# Mutating a minibinder against a Vanrija BAG domain-containing protein

The target, a BAG domain-containing protein from Vanrija: MPAPILSSQFLTLEVVETALKGVSEPSERVKLLSAKVHLLQEAAAAAARPPPATPTTTSDTSAPPRPPRPSPVPLLAARADLADAYLLLTPPDLHAAEAECLAAQAECRRLLKRQGDEGWRPDVGAIRERVLALLVAIEEGLGRPARAERWRGLMSG

The starting binder, 66 residues long: PDEEEIERIVEELIEEYKDMMSEEEIKKLKEEVLEFLMFLQEHFPLSKDNIRDIAREVLRNVFEKQ

The site includes a target loop bearing Leu6, Phe10, Leu11 and Thr12, a helical stretch from Glu14 to Gly22, and a further helical patch of Glu28, Lys31 and Leu32. The binder meets it with helices 2 and 3 and the loop between them.

All structures and outcomes here are computed predictions, untested by experiment. Each step mutates the current lead, meaning the best design so far, and residues belong to the binder unless labelled as the target's.

## Step 1: Phe36 to His, Phe39 to Pro, Phe44 to Met

In helix 2, Phe36 rests against target Phe10, Leu11 and Val15, and Phe39 against target Leu6. Phe44, in the loop, covers target Glu28, Lys31 and Leu32.

Following these mutations, the target is predicted to be bound far worse than by the starting design. The variant cannot be placed reliably. Plausibly it gives up too much hydrophobic surface, while proline disrupts the helix.

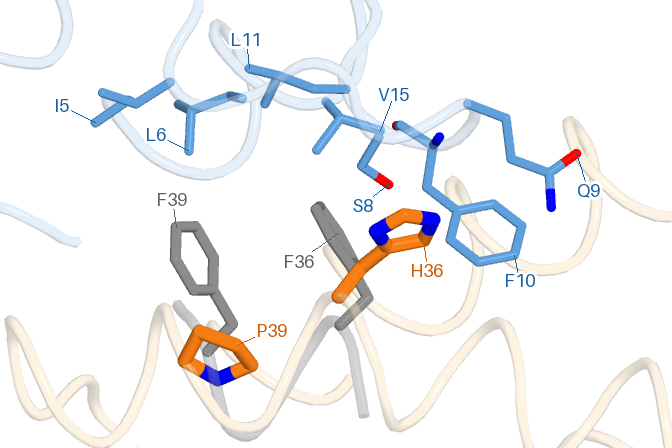
Phe36 to His and Phe39 to Pro, overlaid on the earlier pose near target Leu6, Phe10 and Leu11, with old side chains gray, new ones orange and target residues blue. These views use one predicted model apiece and draw its polar contacts as dashes; the text goes by what most predictions agree on, which may be fewer bonds.

## Step 2: Glu32 to Asp, Val58 to Gln, Lys65 to Arg

Glu32 in helix 2 and Val58 in helix 3 both touch target Phe10, while Lys65 forms a salt bridge with target Glu14.

When these mutations are introduced, predicted binding is greatly weakened, and no dependable arrangement emerges. Two changes preserve charge, so suspicion falls on glutamine, a longer, polar side chain beside the target's aromatic ring.

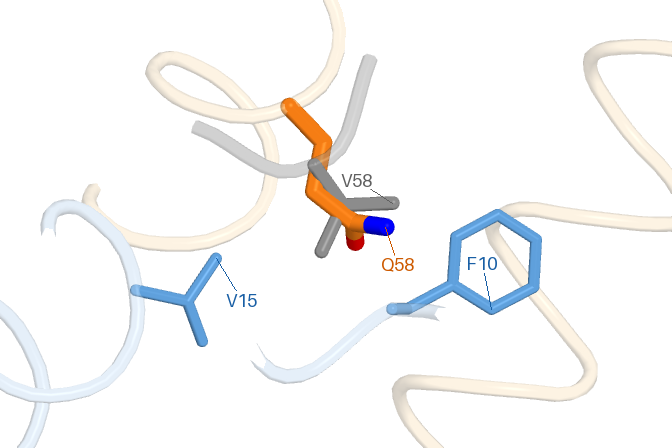
Val58 to Gln, with target Phe10 and Val15.

## Step 3: Leu37 to Ile, Pro45 to Thr, Val58 to Ala

Leu37 in helix 2 has no lasting target contact. Pro45 in the loop leans on target Glu28, and Val58 on target Phe10.

For predicted binding, this combination is highly beneficial, and it becomes the current lead. Thr45 hydrogen-bonds to target Glu28 through both backbone and side chain, Ala58 still meets target Phe10, and Ile37 stays out of contact. Threonine supplies the backbone NH and hydroxyl that proline lacks, a likely source of the gain, although no variant isolates it.

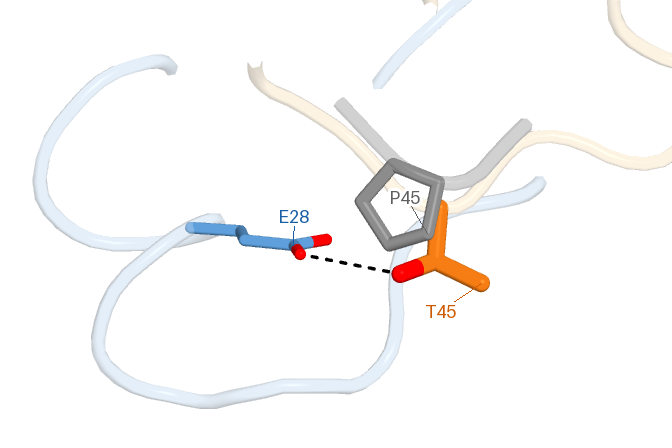
Pro45 to Thr, with target Glu28.

## Step 4: Glu11 to Arg, Glu32 to Lys, Phe39 to Tyr

Glu11 in helix 1 lies outside the interface. Glu32 touches target Phe10, and Phe39 now touches target Ile5.

In this binder, the mutations do not appreciably alter predicted binding, and they are not kept. Arg11 makes no lasting contact, and Tyr39 shifts to target Pro4. Lys32 still meets target Phe10, suggesting that this contact does not depend on the sign of the charge.

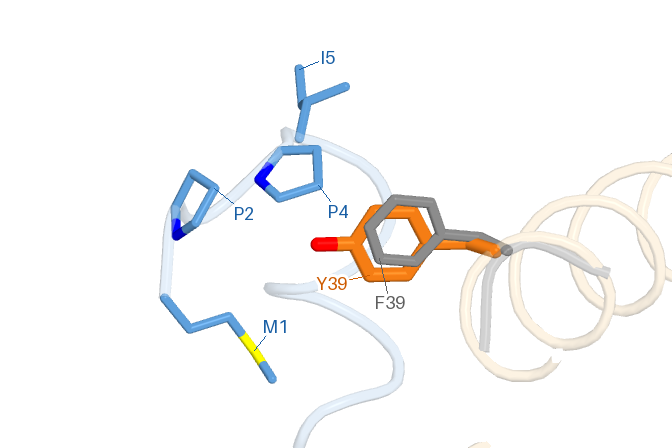
Phe39 to Tyr, with target Pro4 and Ile5.

## Step 5: Glu32 to Arg, Phe44 to Trp, Ala58 to Gly

Glu32 and Ala58 border target Phe10, and Phe44 covers the patch around target Leu32.

The variant shows much poorer computed binding, with no trustworthy placement. Tryptophan may be too bulky for the patch, and glycine may loosen helix 3.

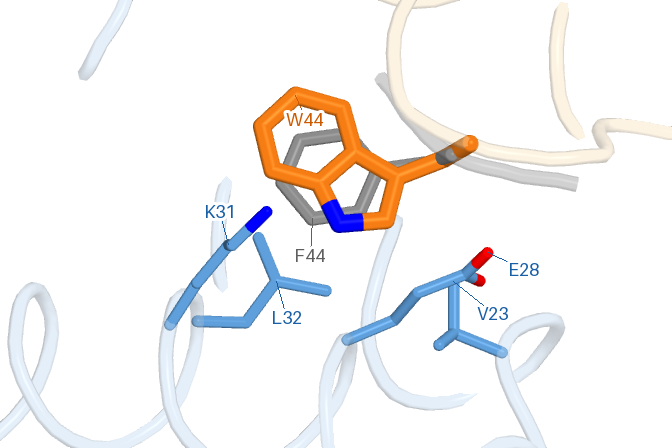
Phe44 to Trp, overlaid on the earlier pose near target Glu28, Lys31 and Leu32.

## Step 6: Phe39 to Met, Leu46 to Ile, Asn61 to Tyr

Phe39 touches target Ile5, loop residue Leu46 grazes target Val23, and Asn61 in helix 3 hydrogen-bonds to target Thr12.

This variant is expected to bind far less tightly than the current lead. Met39 still meets target Ile5, joined by Leu40, but Ile46 loses its contact and Glu57 leaves target Glu14. Tyr61 lies against target Thr12 without the hydrogen bond. These shifts do not single out a cause.

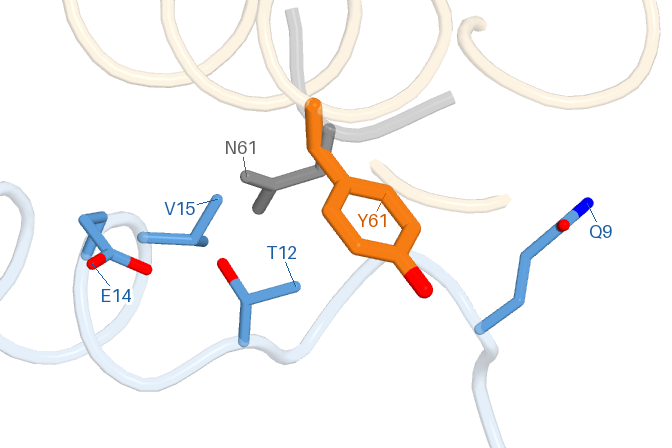
Asn61 to Tyr, with target Gln9, Thr12, Glu14 and Val15.

## Step 7: Lys28 to Glu, Phe44 to Ile, Ile54 to Leu

Lys28 in helix 2 has no lasting contact. Phe44 covers its usual patch, and Ile54 in helix 3 sits against target Thr18 and Ala19.

Following these mutations, modelled binding is far worse. The new Glu28 stays out of contact, Leu54 additionally reaches target Val15, and His43 gains a backbone hydrogen bond with target Lys31. Ile44, however, misses that lysine, perhaps because a branched side chain covers less than a flat ring.

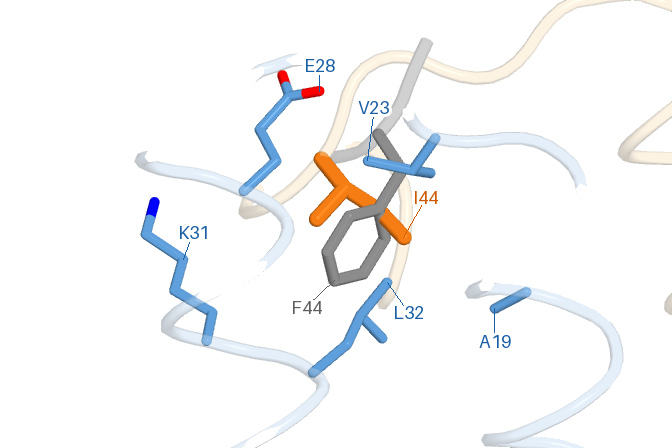
Phe44 to Ile, with target Glu28, Lys31 and Leu32.

## Step 8: Leu29 to Glu, Phe44 to Asp, Thr45 to Val

Leu29 in helix 2 touches target Phe10. Phe44 covers the patch where Thr45 hydrogen-bonds to target Glu28.

When these mutations enter the current lead, predicted binding is severely weakened, and the binder's position is uncertain. Probably the new carboxylates suit the hydrophobic contacts poorly, and Asp44 may repel target Glu28. Valine also lacks threonine's hydroxyl.

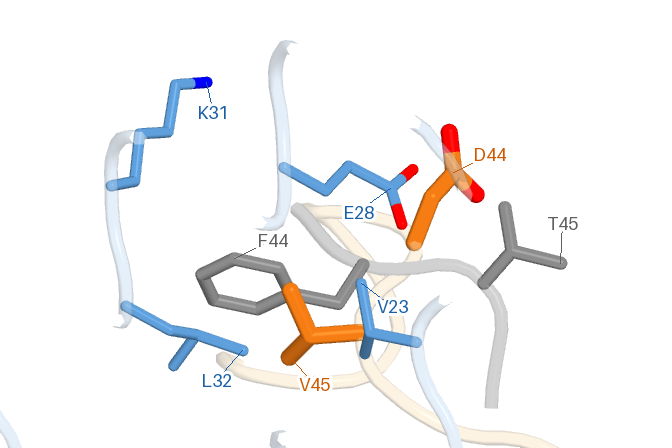
Thr45 to Val and Phe44 to Asp, overlaid on the earlier pose near target Glu28, Lys31 and Leu32.

## Step 9: Glu35 to Asp, Phe36 to His, Ala58 to Leu

Glu35 in helix 2 has no lasting contact, whereas Phe36 and Ala58 both adjoin target Phe10.

For computed binding, the set is strongly detrimental, leaving no reliable complex to inspect. Histidine may be too polar here, and leucine may crowd the target's ring.

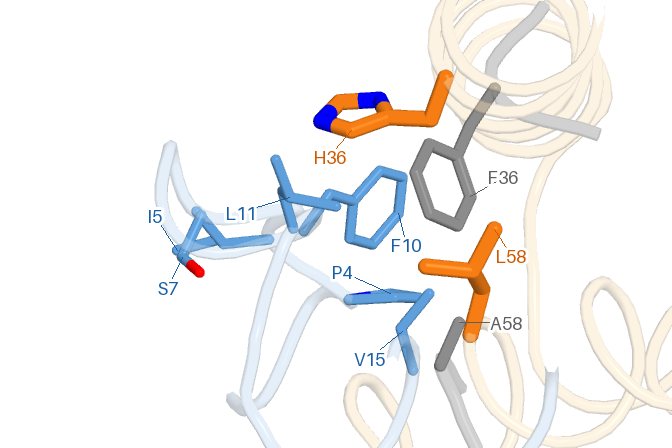
Phe36 to His and Ala58 to Leu, with target Phe10, Leu11 and Val15.

## Step 10: Arg60 to Lys, Asn61 to Tyr, Val62 to Gly

In helix 3, Arg60 lies outside the interface, Asn61 hydrogen-bonds to target Thr12, and Val62 touches target Phe10.

In this binder, the mutations boost predicted binding, and all three are carried forward. Tyr61 lies against target Phe10 and Thr12, Gly62 only brushes target Phe10, and Lys60 stays clear. His43 and Phe44 gain target Leu6, while Phe39 leaves target Ile5 and Glu57 eases away from target Glu14 and Val15.

The same tyrosine appears in the much poorer variant of step 6, without reaching target Phe10. Removing the valine side chain may make room for it, though the other mutations differ too.

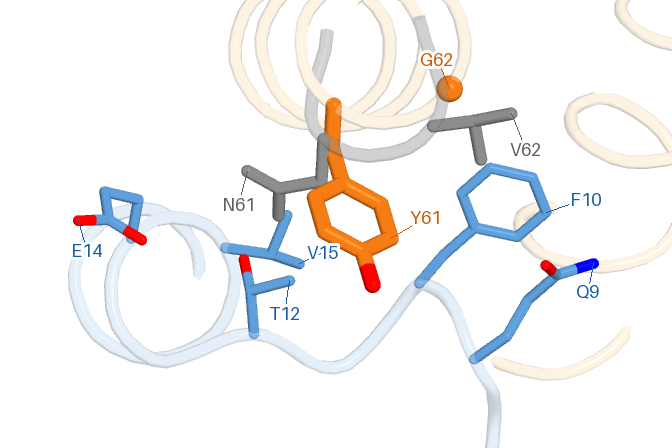
Asn61 to Tyr and Val62 to Gly, with target Phe10 and Thr12.

## Step 11: Glu5 to Ala, Ile6 to Leu, Glu64 to Ala

Glu5 and Ile6 in helix 1 and Glu64 in helix 3 make no persistent target contact.

The variant shows essentially unchanged predicted binding and is not adopted. The replacements also stay off the target, which probably explains the tolerance.

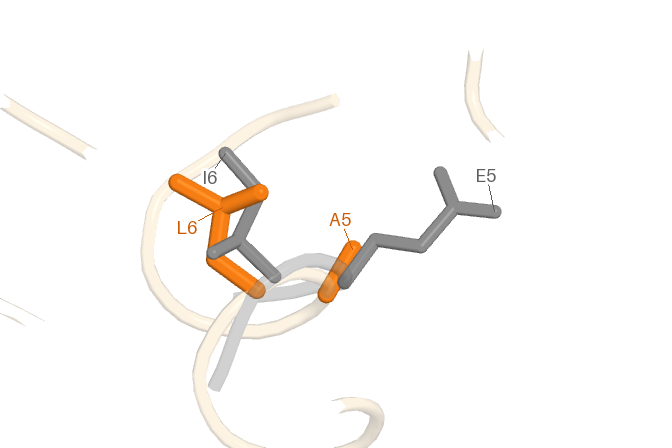
Glu5 to Ala and Ile6 to Leu, with no target residue near enough to draw.

## Step 12: Glu32 to Asp, Leu46 to Pro, Asn50 to Asp

Glu32 touches target Phe10, and Leu46 grazes target Val23. Asn50 in helix 3 meets target Gly22 and hydrogen-bonds to the backbone of target Thr18.

This variant is expected to bind much less tightly. Asp32 keeps its contact, but Pro46 has none and Asp50 merely skims target Gly22. Leu29 leaves target Phe10, and Thr45 loses a hydrogen bond to target Glu28. Aspartate cannot replace asparagine as a hydrogen-bond donor, and proline may reshape the loop; either could contribute.

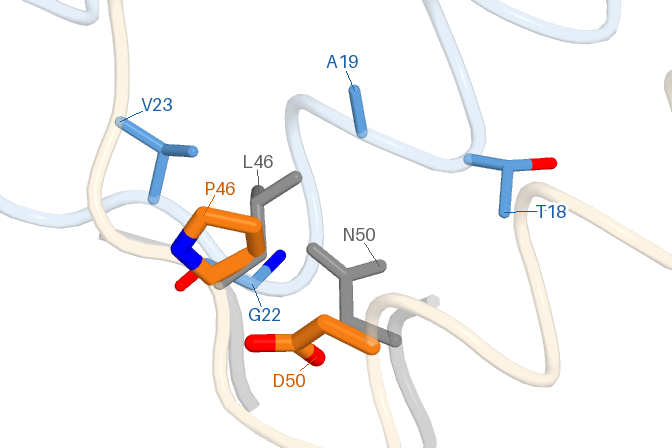
Asn50 to Asp and Leu46 to Pro, with target Thr18, Gly22 and Val23.

## Step 13: Phe36 to Met, Asn50 to Gln, Tyr61 to Ser

Phe36 now touches target Ser8, Phe10, Leu11 and Val15. Asn50 bonds to target Thr18, and Tyr61 covers target Phe10 and Thr12.

Following these mutations, the target is predicted to be bound far worse, with no settled geometry. Losing two rings around target Phe10 is a plausible cause, and glutamine may overreach the hydrogen bond.

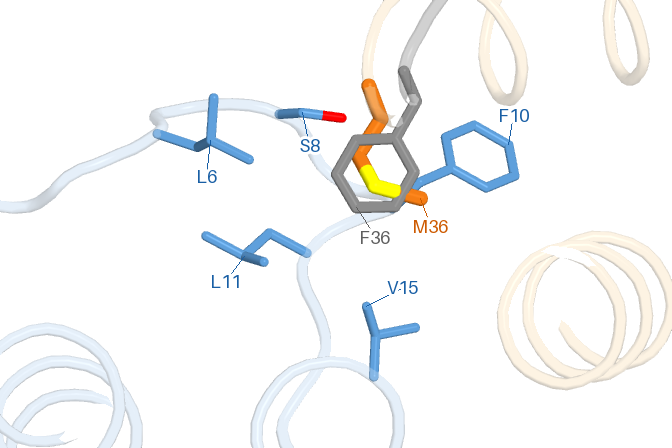
Phe36 to Met, with target Ser8, Phe10, Leu11 and Val15.

## Step 14: Phe39 to Tyr, Leu40 to Arg, Ile54 to Ser

Phe39 lightly contacts target Leu6 and Ser7, its neighbour Leu40 grazes target Leu11, and Ile54 rests on target Ala19.

When these mutations are introduced, computed binding is greatly weakened, and the placement is unreliable. Since Tyr39 is tolerated in step 4, the likelier problem is putting charged arginine and small, polar serine beside hydrophobic surface.

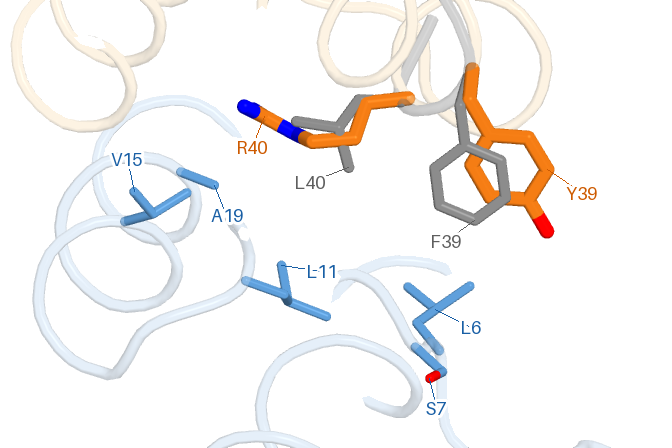
Phe39 to Tyr and Leu40 to Arg, overlaid on the earlier pose near target Leu6, Ser7 and Leu11.

## Step 15: Phe36 to Glu, Glu57 to Tyr, Tyr61 to Trp

Phe36 and Tyr61 adjoin target Phe10, while Glu57 in helix 3 skims target Glu14, Val15 and Thr18.

For predicted binding, these changes are highly detrimental, and the new contacts cannot be trusted. Burying a charge at position 36 is probably costly, although the two bulkier residues may contribute.

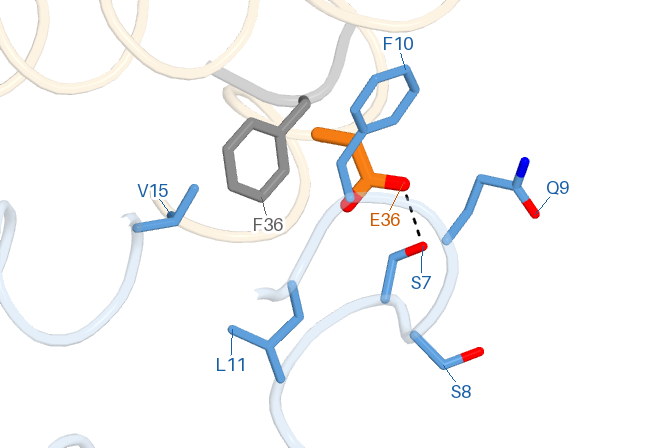
Phe36 to Glu, with target Phe10, Leu11 and Val15.

## Step 16: Leu29 to Val, Phe44 to His, Asp53 to Thr

Leu29 touches target Phe10, Phe44 spans target Leu6, Glu28, Lys31 and Leu32, and Asp53 in helix 3 brushes target Thr18.

In this binder, the mutations sharply reduce modelled binding, and no clear docking position emerges. Histidine may be too polar for the target's leucines, and valine too short to reach target Phe10.

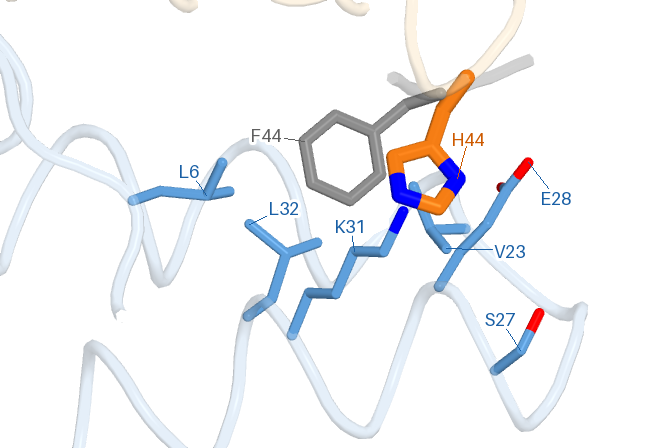
Phe44 to His, overlaid on the earlier pose near target Leu6, Glu28, Lys31 and Leu32.

## Step 17: Glu32 to Met, Phe44 to Leu, Ile54 to Tyr

Glu32 touches target Phe10, Phe44 spans the same patch, and Ile54 meets target Ala19.

The variant is expected to bind far less tightly than the current lead. Met32 keeps its contact, Tyr54 adds target Thr18, Phe39 settles against target Ser7 and Ser8, and His43 gains a backbone hydrogen bond with target Lys31. Leu44, however, misses target Leu6 and Lys31. As in step 7, added contacts may fail to compensate for the missing ring, though both variants also alter Ile54.

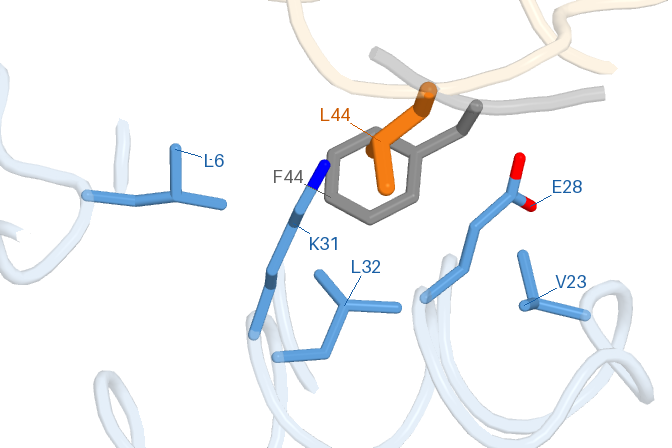
Phe44 to Leu, with target Leu6, Glu28, Lys31 and Leu32.

## The final design

The best design overall comes from step 10: PDEEEIERIVEELIEEYKDMMSEEEIKKLKEEVLEFIMFLQEHFTLSKDNIRDIAREALKYGFEKQ

It carries Leu37 to Ile, Pro45 to Thr, Val58 to Ala, Arg60 to Lys, Asn61 to Tyr and Val62 to Gly. It is predicted to bind far better than the starting design, with a confidently modelled interface.

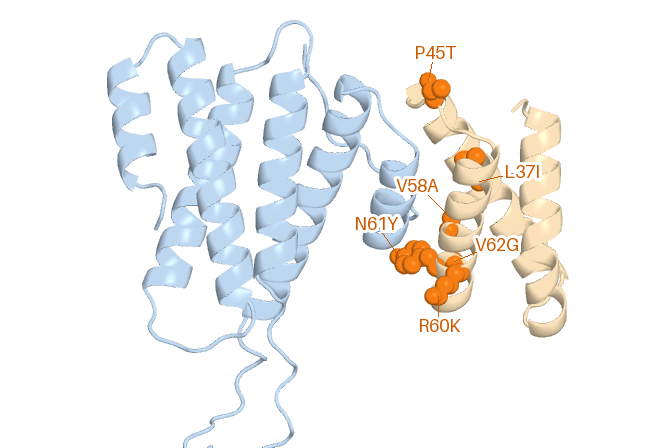
The final complex, with the target pale blue, the binder pale orange and side chains that differ from the start as orange spheres.

## What this target wants from a binder

The predictions favor a largely hydrophobic enclosure for target Phe10, built from Leu29, Val33, Phe36, a small Ala58 and Tyr61 accompanied by Gly62. Position 32 borders it and accepts glutamate or lysine. They also favor Phe44 against target Leu6, Glu28, Lys31 and Leu32, and Ile54 against target Ala19. Hydrogen-bond donors complete the interface: Thr45 for target Glu28, and Asn50 for the backbone of target Thr18.

They argue against replacing Phe36, Phe44 or Ile54, putting charges at hydrophobic contacts, placing glycine or a long side chain at 58, and introducing proline at 39 or 46. Because every mutation comes with others, these preferences for single positions remain inferences.